# Tuning a minibinder against a bacterial DUF3037 protein

A lone tyrosine stands on a beta strand of this binding site, among neighbouring strands and a helix that carries glutamate, histidine and leucine side chains. The target is a bacterial DUF3037 domain-containing protein, and the binder is a 67-residue miniprotein.

Target sequence: MAELFEYALVRVVPRVERGECMNVGVLLWCQGAGYLELRCLLDGDRLAALDPFLDLGAVRTHLDALHKVCVGGPAAGAAGVMSPGERFRWLTAPRSTVVQTSPVHTGVTADPAAELDHLVDVLVDRQRPPGGTAG

Starting binder: GSLSPSERRFRRNMRRLAEHLRELAKRDPDLEITVYIDEDGRPYITNPKNPPKVHREIRKFIRRYFQ

Modelled complex:
């Protein structure tokens, strides 16, 4: 059954004033399936090339915190009592932090888990040949 | 930070597109659409499996609201 979903890219922005960023994950919410998930693919070498002063440990810690909010419950702290939709809106709120999200985008899918894998593959994973990702 | 006028317009129009997609999904339980953003910040779709009429309608909507 096709269900509406929303998604956002998760980005590392080492220096906000420079406007440079790298996609490191996708956050996807599908209310009809009760599906809220964050999938990350972190390439430390590419991030270091983007900014050699970037604290990769802090980035990983931040992403872990976002994963905990996706799961909800006690591990998510105060966010643990929010509904999954409320957590998605909290996770995608505009921020000027080193780890932040893109604007929310949308689609319809019958399989949100497969769609999340596809979005990571197309929009985050830079190991795909350039000509192969468009097809 | 607060959102710029163009960012607010984009969010509003993305919400309109989402409502449109939700209505289309009610009519077609096999519908599969992902809205991507190109290098100019414009939304687009790529799914040759959907009926051409559905794609034309969604592309027309995108041209109207994201021009």
């Amino acid at each position: 059954m096709a269900e509406l979903f929303e998604y956002a890219l998760v980005r590392v922005v080492p220096r906000v004033e420079r406007g440079e960023c790298m996609n490191v994950g996708v956050l996807l919410w599908c209310q009809g399936a009760g599906y809220l998930e964050l999938r990350c693919l972190l390439d430390g070498d590419r991030l270091a090339a983007l900014d050699p002063f970037l604290d990769l440990g802090a980035v990983r810690t931040h992403l872990d915190a976002l994963h905990k909010v996706c799961v909800g419950g006690p591990a998510a702290g105060a966010a643990g009592v929010m509904s999954p939709g409320e957590r998605f809106r909290w996770l995608t709120a505009p921020r000027s932090t080193v780890v932040q999200t893109s604007p929310v985008h949308t689609g319809v899918t019958a399989d949100p888990a497969a769609e999340l894998d596809h979005l990571v593959d197309v929009l985050v994973d830079r190991q795909r040949p350039p000509g192969g990702t468009a097809g | 930070g607060s959102l710029s006028p163009s960012e607010r317009r984009f969010r509003r129009n993305m919400r309109r597109l989402a409502e449109h997609l939700r209505e289309l999904a009610k009519r077609d339980p096999d519908l599969e659409i992902t809205v991507y953003i190109d290098e100019d910040g414009r939304p687009y779709i790529t799914n040759p499996k959907n009926p051409p009429k559905v794609h034309r309608e969604i592309r027309k909507f995108i041209r109207r609201y994201f021009q």

Every structure here is predicted, and every effect on binding is a computer model's judgement of the interface rather than a measurement.

At the start, the binder's first strand pairs with the target's backbone at Thr106 and Val108, while its first helix lies across the target's Ala2, Leu4 and His105 to Gly107. Each candidate is compared with the parent sequence, the best design up to that point.

## Candidate 1: E32S

The binder's Glu32, in the loop before its first strand, rests against the target's Thr109 and hydrogen-bonds to it, but also sits near the like-charged Glu115. With serine there, the design ranks far lower and is dropped.

The model cannot place this variant reliably. In this sequence, losing the hold on Thr109 may cost more than easing the repulsion gains.

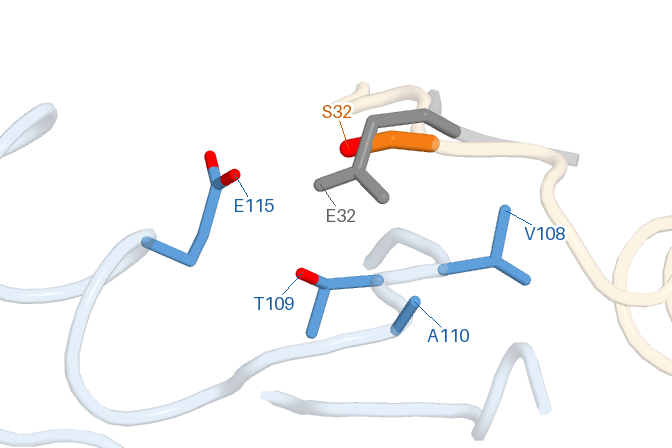
E32S near the target's Val108, Thr109, Ala110 and Glu115, with the old side chain in gray, the new one in orange and target residues in blue. Here and below, any dashes link polar atoms that lie close in one sampled model; the text follows the consensus of the predictions, so the two can differ.

## Candidate 2: L3F

Leu3, near the binder's N-terminus, leans on the target's Pro94. The phenylalanine version is expected to be a weaker binder, so leucine stays.

Phe3 meets the same proline. Aromatic rings often stack well on proline, and the contacts do not explain the decline.

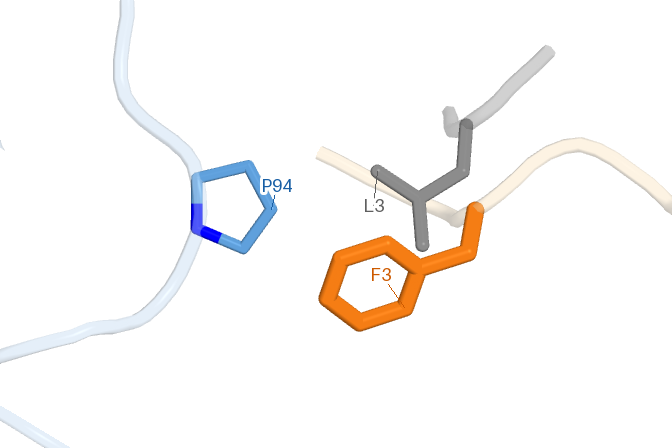
L3F beside the target's Pro94.

## Candidate 3: F10Y + D28L + V35S

In the binder, Phe10 on the first helix touches the target's Pro103, and loop residue Asp28 grazes Ala2. Val35, on the first strand, makes backbone hydrogen bonds to Tyr7 and Thr106 and packs against the latter. The combination ranks far lower and is set aside.

No dependable pose emerges. Serine favors strands less than valine does and could loosen the pairing, but the mutations cannot be judged separately.

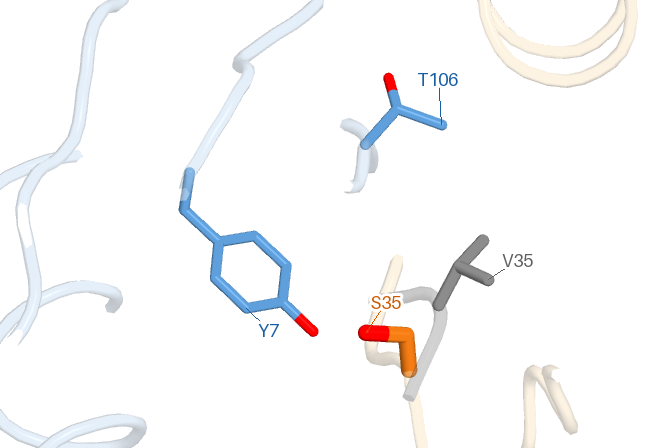
V35S overlaid on the parent's pose, with the target's Tyr7 and Thr106.

## Candidate 4: A18K

Ala18, on the binder's first helix, sits against the target's Leu4 and Thr106. Lysine here ranks higher, and this design becomes the parent sequence.

Lys18 keeps the Leu4 contact and forms a salt bridge with the target's Glu6. Its hydrocarbon stem can cover the leucine while its charged tip reaches the acid, which probably explains the gain. The binder's strand also adjusts: Ile37 gains a backbone hydrogen bond to His105, while the bonds from Val35 to Tyr7 and from Tyr36 to His118 disappear.

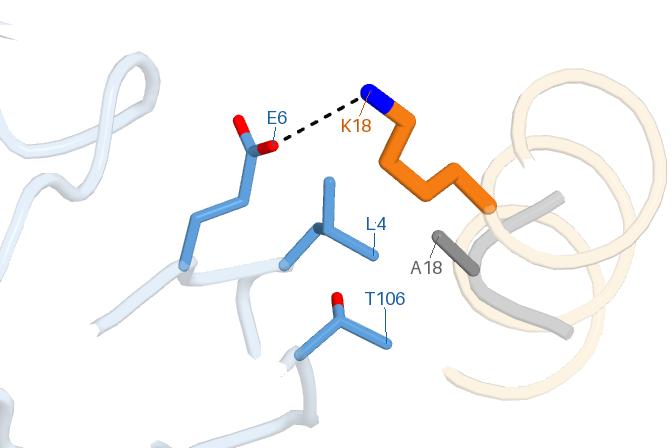
A18K with the target's Leu4, Glu6 and Thr106.

## Candidate 5: L21R + E32Q + I33T

The binder's Leu21 reaches from the first helix to the target's Leu4 and Val108. Glu32 hydrogen-bonds to Thr109 and the Ala110 backbone, and Ile33 pairs its backbone with Val108. A much weaker binder is expected from these mutations, and none is kept.

The complex has no trustworthy predicted arrangement. Bringing arginine and threonine into a greasy patch is a plausible cause, though Gln32 may contribute too.

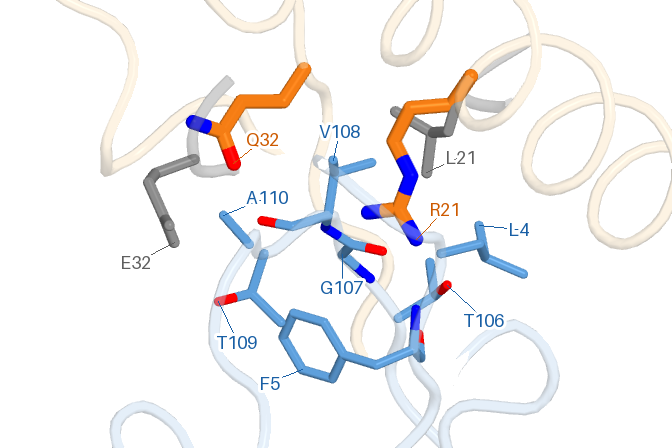
E32Q and L21R overlaid on the parent's pose, near the target's Leu4, Phe5 and Thr106 to Ala110.

## Candidate 6: S2G + E32S + Y36W + N47S

The binder's loop residues Ser2 and Asn47 have no lasting target contact. Glu32 still holds Thr109 and Ala110 close to Glu115, and Tyr36, on the first strand, lies against the target's His105. This set is expected to be a stronger binder and takes over as the parent sequence.

Trp36 spans His105 and Leu9, suggesting that the larger ring covers more nonpolar surface. Ser32 only brushes Val108 and Glu115, and Gly2 and Ser47 stay clear. E32S was very costly alone, so its effect seems to depend on context: with Lys18 and Trp36 present, the binder may be able to spare the Thr109 bond and shed the repulsion.

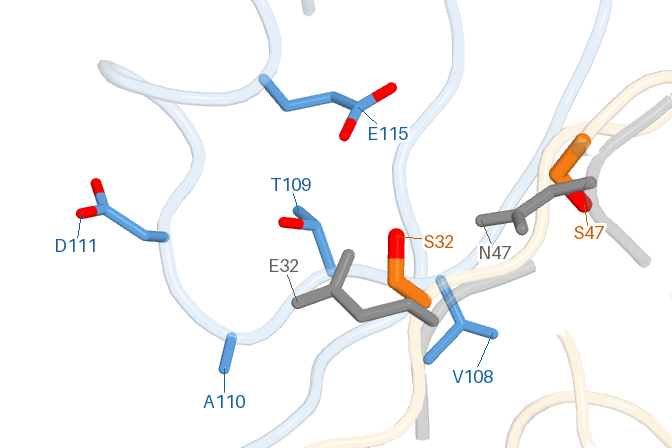
E32S and N47S with the target's Val108 to Asp111 and Glu115.

## Candidate 7: L21K + P29I + L31E + W36Y

The binder's Leu21 touches the target's Leu4 and Val108, and loop residue Leu31 also meets Val108. Pro29 shares a backbone hydrogen bond with Ala2, and Trp36 covers Leu9 and His105. The result ranks far lower, leaving the parent unchanged.

The model finds no convincing placement. Tyrosine at 36 was workable earlier, so suspicion falls more on the charges introduced around Val108, or on the loss of the loop's proline.

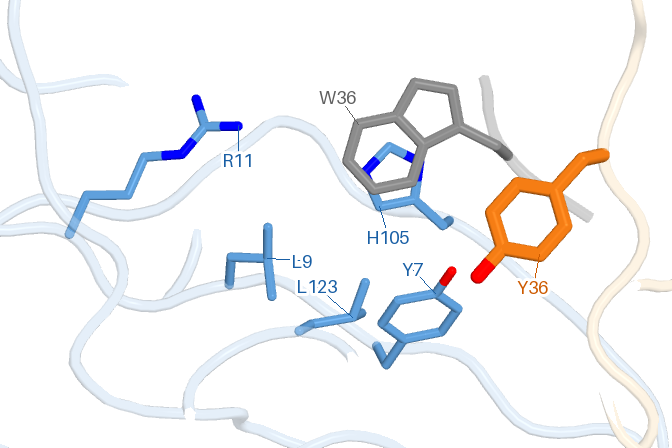
W36Y overlaid on the parent's pose, with the target's Tyr7, Leu9, Arg11, His105 and Leu123.

## Candidate 8: M14L + L17K + L31S

Met14 and Leu17, on the binder's first helix, only skim the target's Thr106, while Leu31 rests on Val108. This variant is expected to be a far weaker binder and goes no further.

Its pose is too uncertain to read. Swapping leucines for polar residues may both uncover Val108 and weaken the binder's own hydrophobic packing.

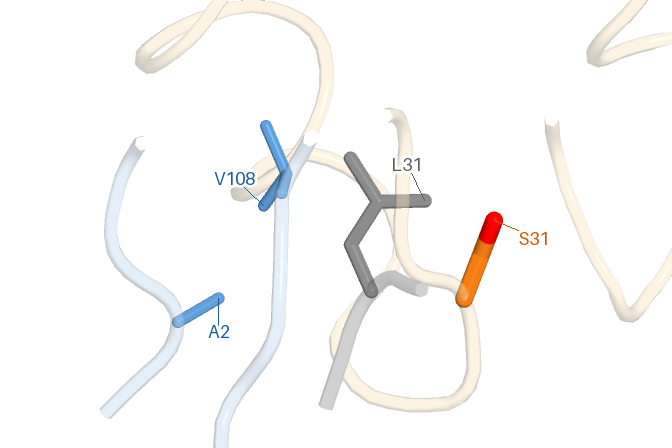
L31S overlaid on the parent's pose, near the target's Ala2 and Val108.

## Candidate 9: A25G + T34A + W36R + I37V

The binder's helical Ala25 touches the target's Ala2. Along the first strand, Thr34 meets Tyr7, Trp36 covers Leu9 and His105, and Ile37 packs and hydrogen-bonds at His105. Together the mutations rank lower, and the parent stands.

Arg36 retains His105 but loses Leu9, and Ala34 only grazes Thr106 and Gly107. Val37 keeps just the backbone bond, while Gly25 gains one to Ala2. Every side chain is now smaller or more polar, so thinner packing is a likely cause.

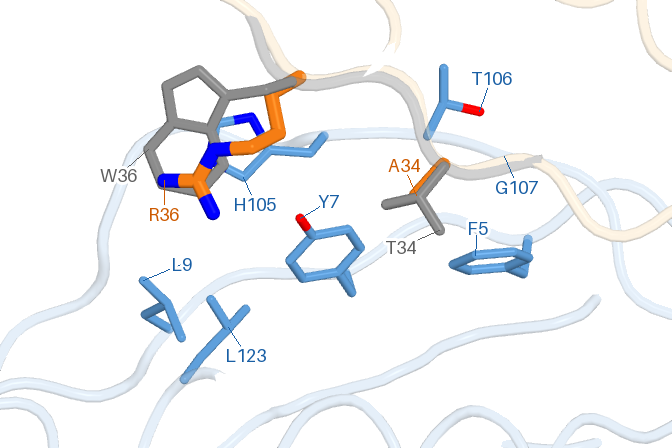
W36R and T34A with the target's Phe5, Tyr7, Leu9, His105 to Gly107 and Leu123.

## Candidate 10: T34A + P48I + H55I

The binder's Thr34 lies against the target's Tyr7. Neither Pro48, in a loop, nor His55, on the second helix, makes regular contact. The candidate ranks higher and is adopted as the parent sequence.

Ala34 keeps the Tyr7 contact and Ile55 remains off the target, but Ile48 now packs against Ala114 and His118 on the target's helix. That added nonpolar contact is an appealing explanation, though it is not tested alone.

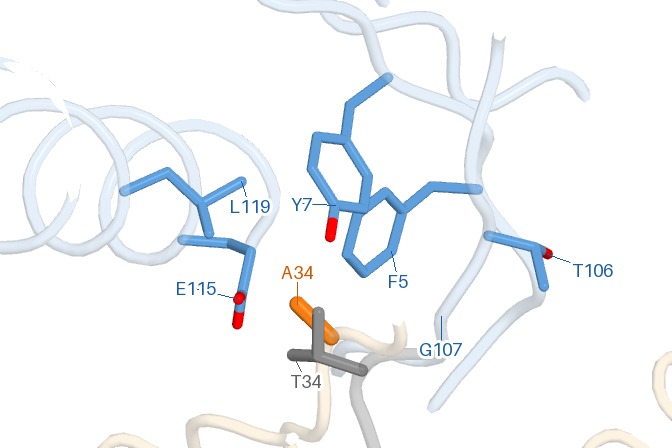
T34A among the target's Phe5, Tyr7, Thr106, Gly107, Glu115 and Leu119.

## Candidate 11: F10Y + D30E

The binder's Phe10 no longer has a steady partner, and loop residue Asp30 just reaches the target's Ala110. The ranking is essentially unchanged, so the parent is retained.

Tyr10 and Glu30 stay as peripheral as the residues they replace, although the binder's Arg22 loses touch with Leu4. Conservative swaps at the rim seem to matter little.

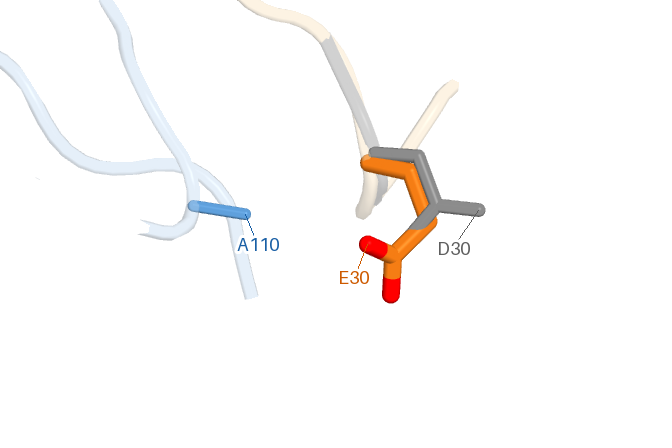
D30E beside the target's Ala110.

## Candidate 12: L17G

Leu17, midway along the binder's first helix, makes only glancing contact with the target's Thr106. With glycine, the design is expected to be a much weaker binder and is discarded.

Gly17 has no stable target contact. The binder's Met14 and Leu21 move onto Thr106, while more distant links vanish: Leu31 to Ala110, Thr46 to His118 and Ile48 to Ala114. Glycine destabilizes helices and leaves a gap, so leucine probably supports the shape that presents these other residues.

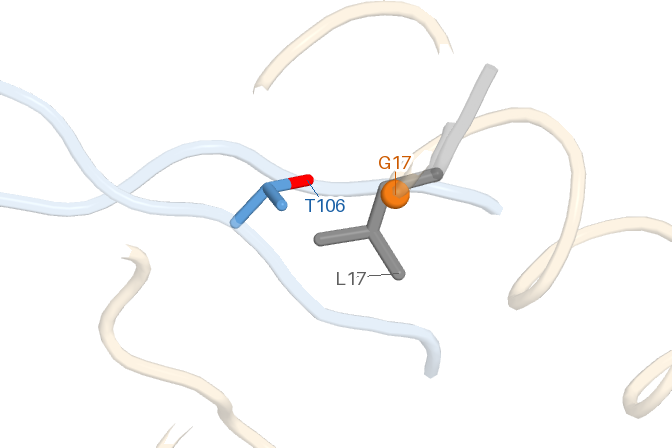
L17G near the target's Thr106.

## Candidate 13: I37V + P43H

The binder's Ile37 now only brushes the target's His105, and Pro43, on the second strand, has no consistent contact. The pair is expected to make a stronger binder, and both mutations enter the parent sequence.

Val37 sits off the target, while His43 packs against the terminal Gly135 and forms a backbone hydrogen bond with it. Proline lacks an amide hydrogen and fits strands poorly, so removing it may let this strand pair with the target's tail. The binder's Ala34 also gains Leu119 and Tyr44 gains Leu123, although Trp36 gives up Leu9.

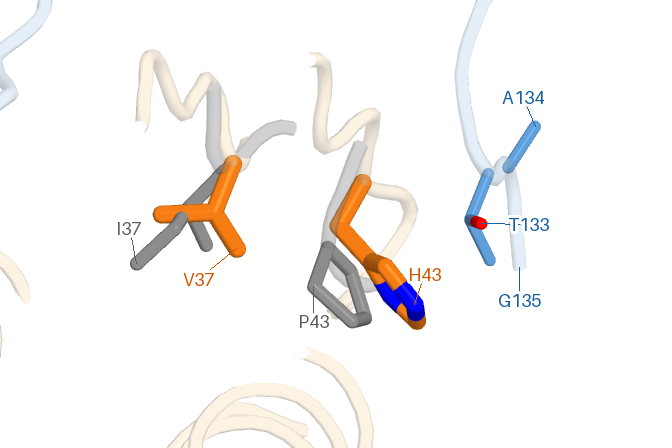
P43H and I37V with the target's Thr133, Ala134 and Gly135.

## Candidate 14: A34H + I55V

The binder's Ala34 nestles against the target's Tyr7 and Leu119, and Ile55 now touches Thr133. This design ranks far lower and is not carried forward.

Val55 still meets Thr133. His34 keeps alanine's partners, adds Phe5 and hydrogen-bonds to Tyr7, but Val35 loses its backbone bond to Tyr7 and Tyr44 leaves Leu123. A bulky polar ring may crowd a spot that accommodates alanine or threonine.

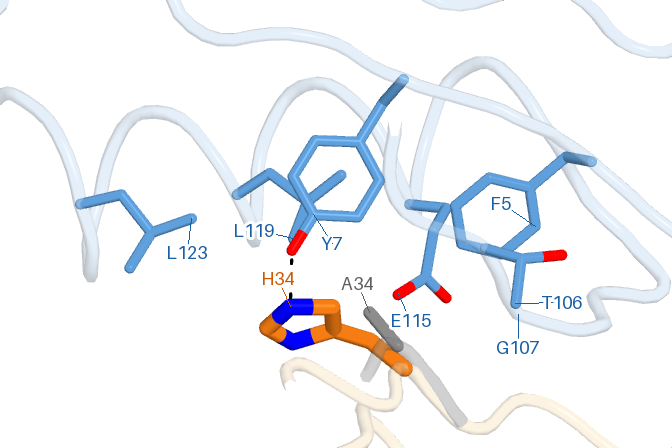
A34H among the target's Phe5, Tyr7, Thr106, Gly107, Glu115, Leu119 and Leu123.

## Candidate 15: L21M + R22K + L31M + S47V

The binder's Leu21 lies on the target's Gly107, its helix neighbour Arg22 on Leu4, and Leu31 on Val108. Ser47 grazes His118. These substitutions are expected to give a far weaker binder, so the parent holds.

All those contacts survive, and Met21 even adds Val108, which leaves the drop unexplained. Flexible methionines may simply fit less snugly than leucines.

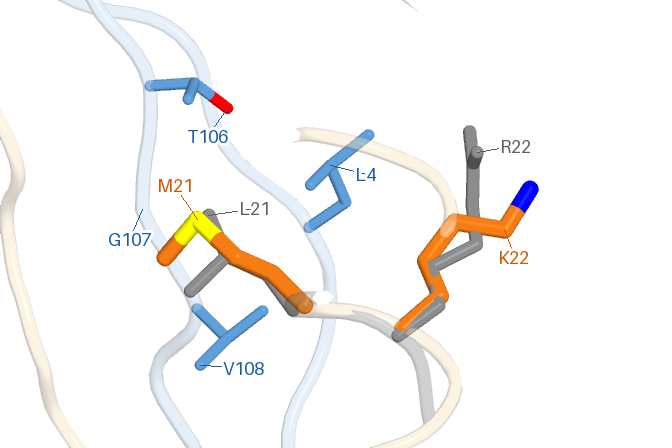
L21M and R22K with the target's Leu4, Thr106, Gly107 and Val108.

## Candidate 16: D30S + V37A + T46A + I55Q

On the binder's second strand, Thr46 hydrogen-bonds to the target's His118. Ile55 rests on Thr133, Asp30 skims Ala110, and Val37 lacks a steady contact. The variant ranks far lower and is left behind.

Ala46 has no hydroxyl to offer His118, and Gln55 hardly reaches Thr133. Ser30 and Ala37 make only faint contact with Ala110 and His105, respectively. A looser hold on the target's helix and tail is the likely cost.

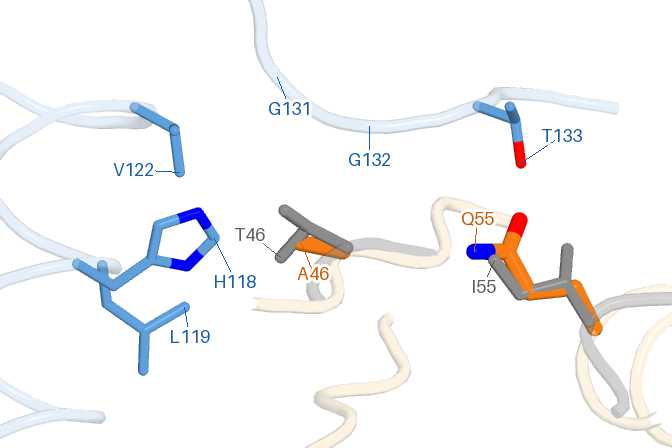
T46A and I55Q with the target's His118, Leu119, Val122 and Gly131 to Thr133.

## Candidate 17: M14L + L17D + S32N + R59F

The binder's Met14 and Leu17 lightly touch the target's Thr106, Ser32 now hydrogen-bonds to Glu115, and Arg59, on the second helix, leans on Thr133. A much weaker binder is expected, and the parent remains.

The pose shifts. Leu14 meets Val104 and Thr106, Asp17 grazes Thr106, Asn32 bonds to Thr109 instead of Glu115, and Phe59 leaves the target. The binder's contacts with His118, Leu119 and Leu123 at positions 46, 34 and 44 are lost. Aspartate, like glycine, is a poor substitute for a helical leucine, so L17D is a reasonable suspect.

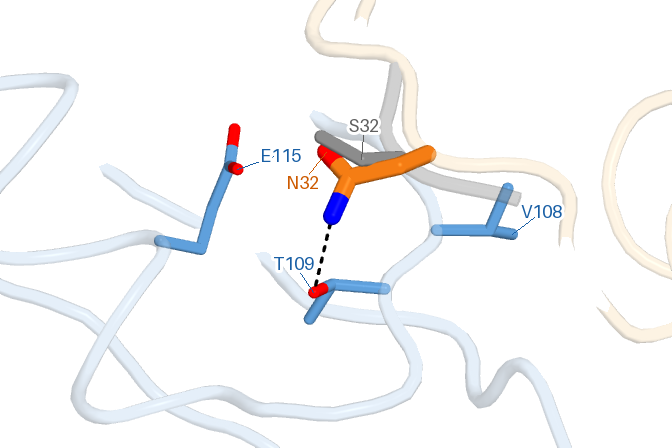
S32N with the target's Val108, Thr109 and Glu115.

## The final design

The best design is candidate 13, which carries S2G + A18K + E32S + T34A + Y36W + I37V + P43H + N47S + P48I + H55I. It ranks far higher than the starting binder, and its interface is predicted with confidence.

Final sequence: GGLSPSERRFRRNMRRLKEHLRELAKRDPDLSIAVWVDEDGRHYITSIKNPPKVIREIRKFIRRYFQ

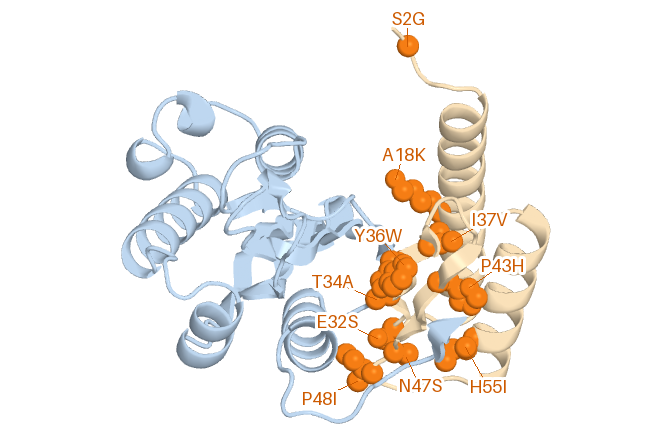
The whole final complex, with the target in pale blue, the binder in pale orange and side chains that differ from the start as orange spheres.

## What this target wants

The predictions favor backbone pairing on two fronts: binder positions 33 and 35 with the target's Val108 and Thr106, and positions 43 and 45 with its Gly135 and Thr133. On the first strand, they favor a small residue at 34 against Tyr7 and Leu119, and a large aromatic at 36 over His105.

The best-supported single gain is lysine at 18, which covers Leu4 and pairs with Glu6. The top design also keeps leucines at 21 and 31, by Gly107 and Val108. It meets the target's helix with serine at 32 for Glu115, tyrosine at 44 for Leu123, threonine at 46 for His118 and isoleucine at 48 for Ala114, while Ile55 and Arg59 rest on Thr133. These preferences are less certain because none is isolated as a gain, and Ser32 is favored only in the later sequences.

The predictions argue against glycine at 17 and, more tentatively, against charge at 17, 21 or 31, a bulky ring at 34 and proline at 43. They also favor preserving residues that may support the binder's own fold, even when those hardly touch the target.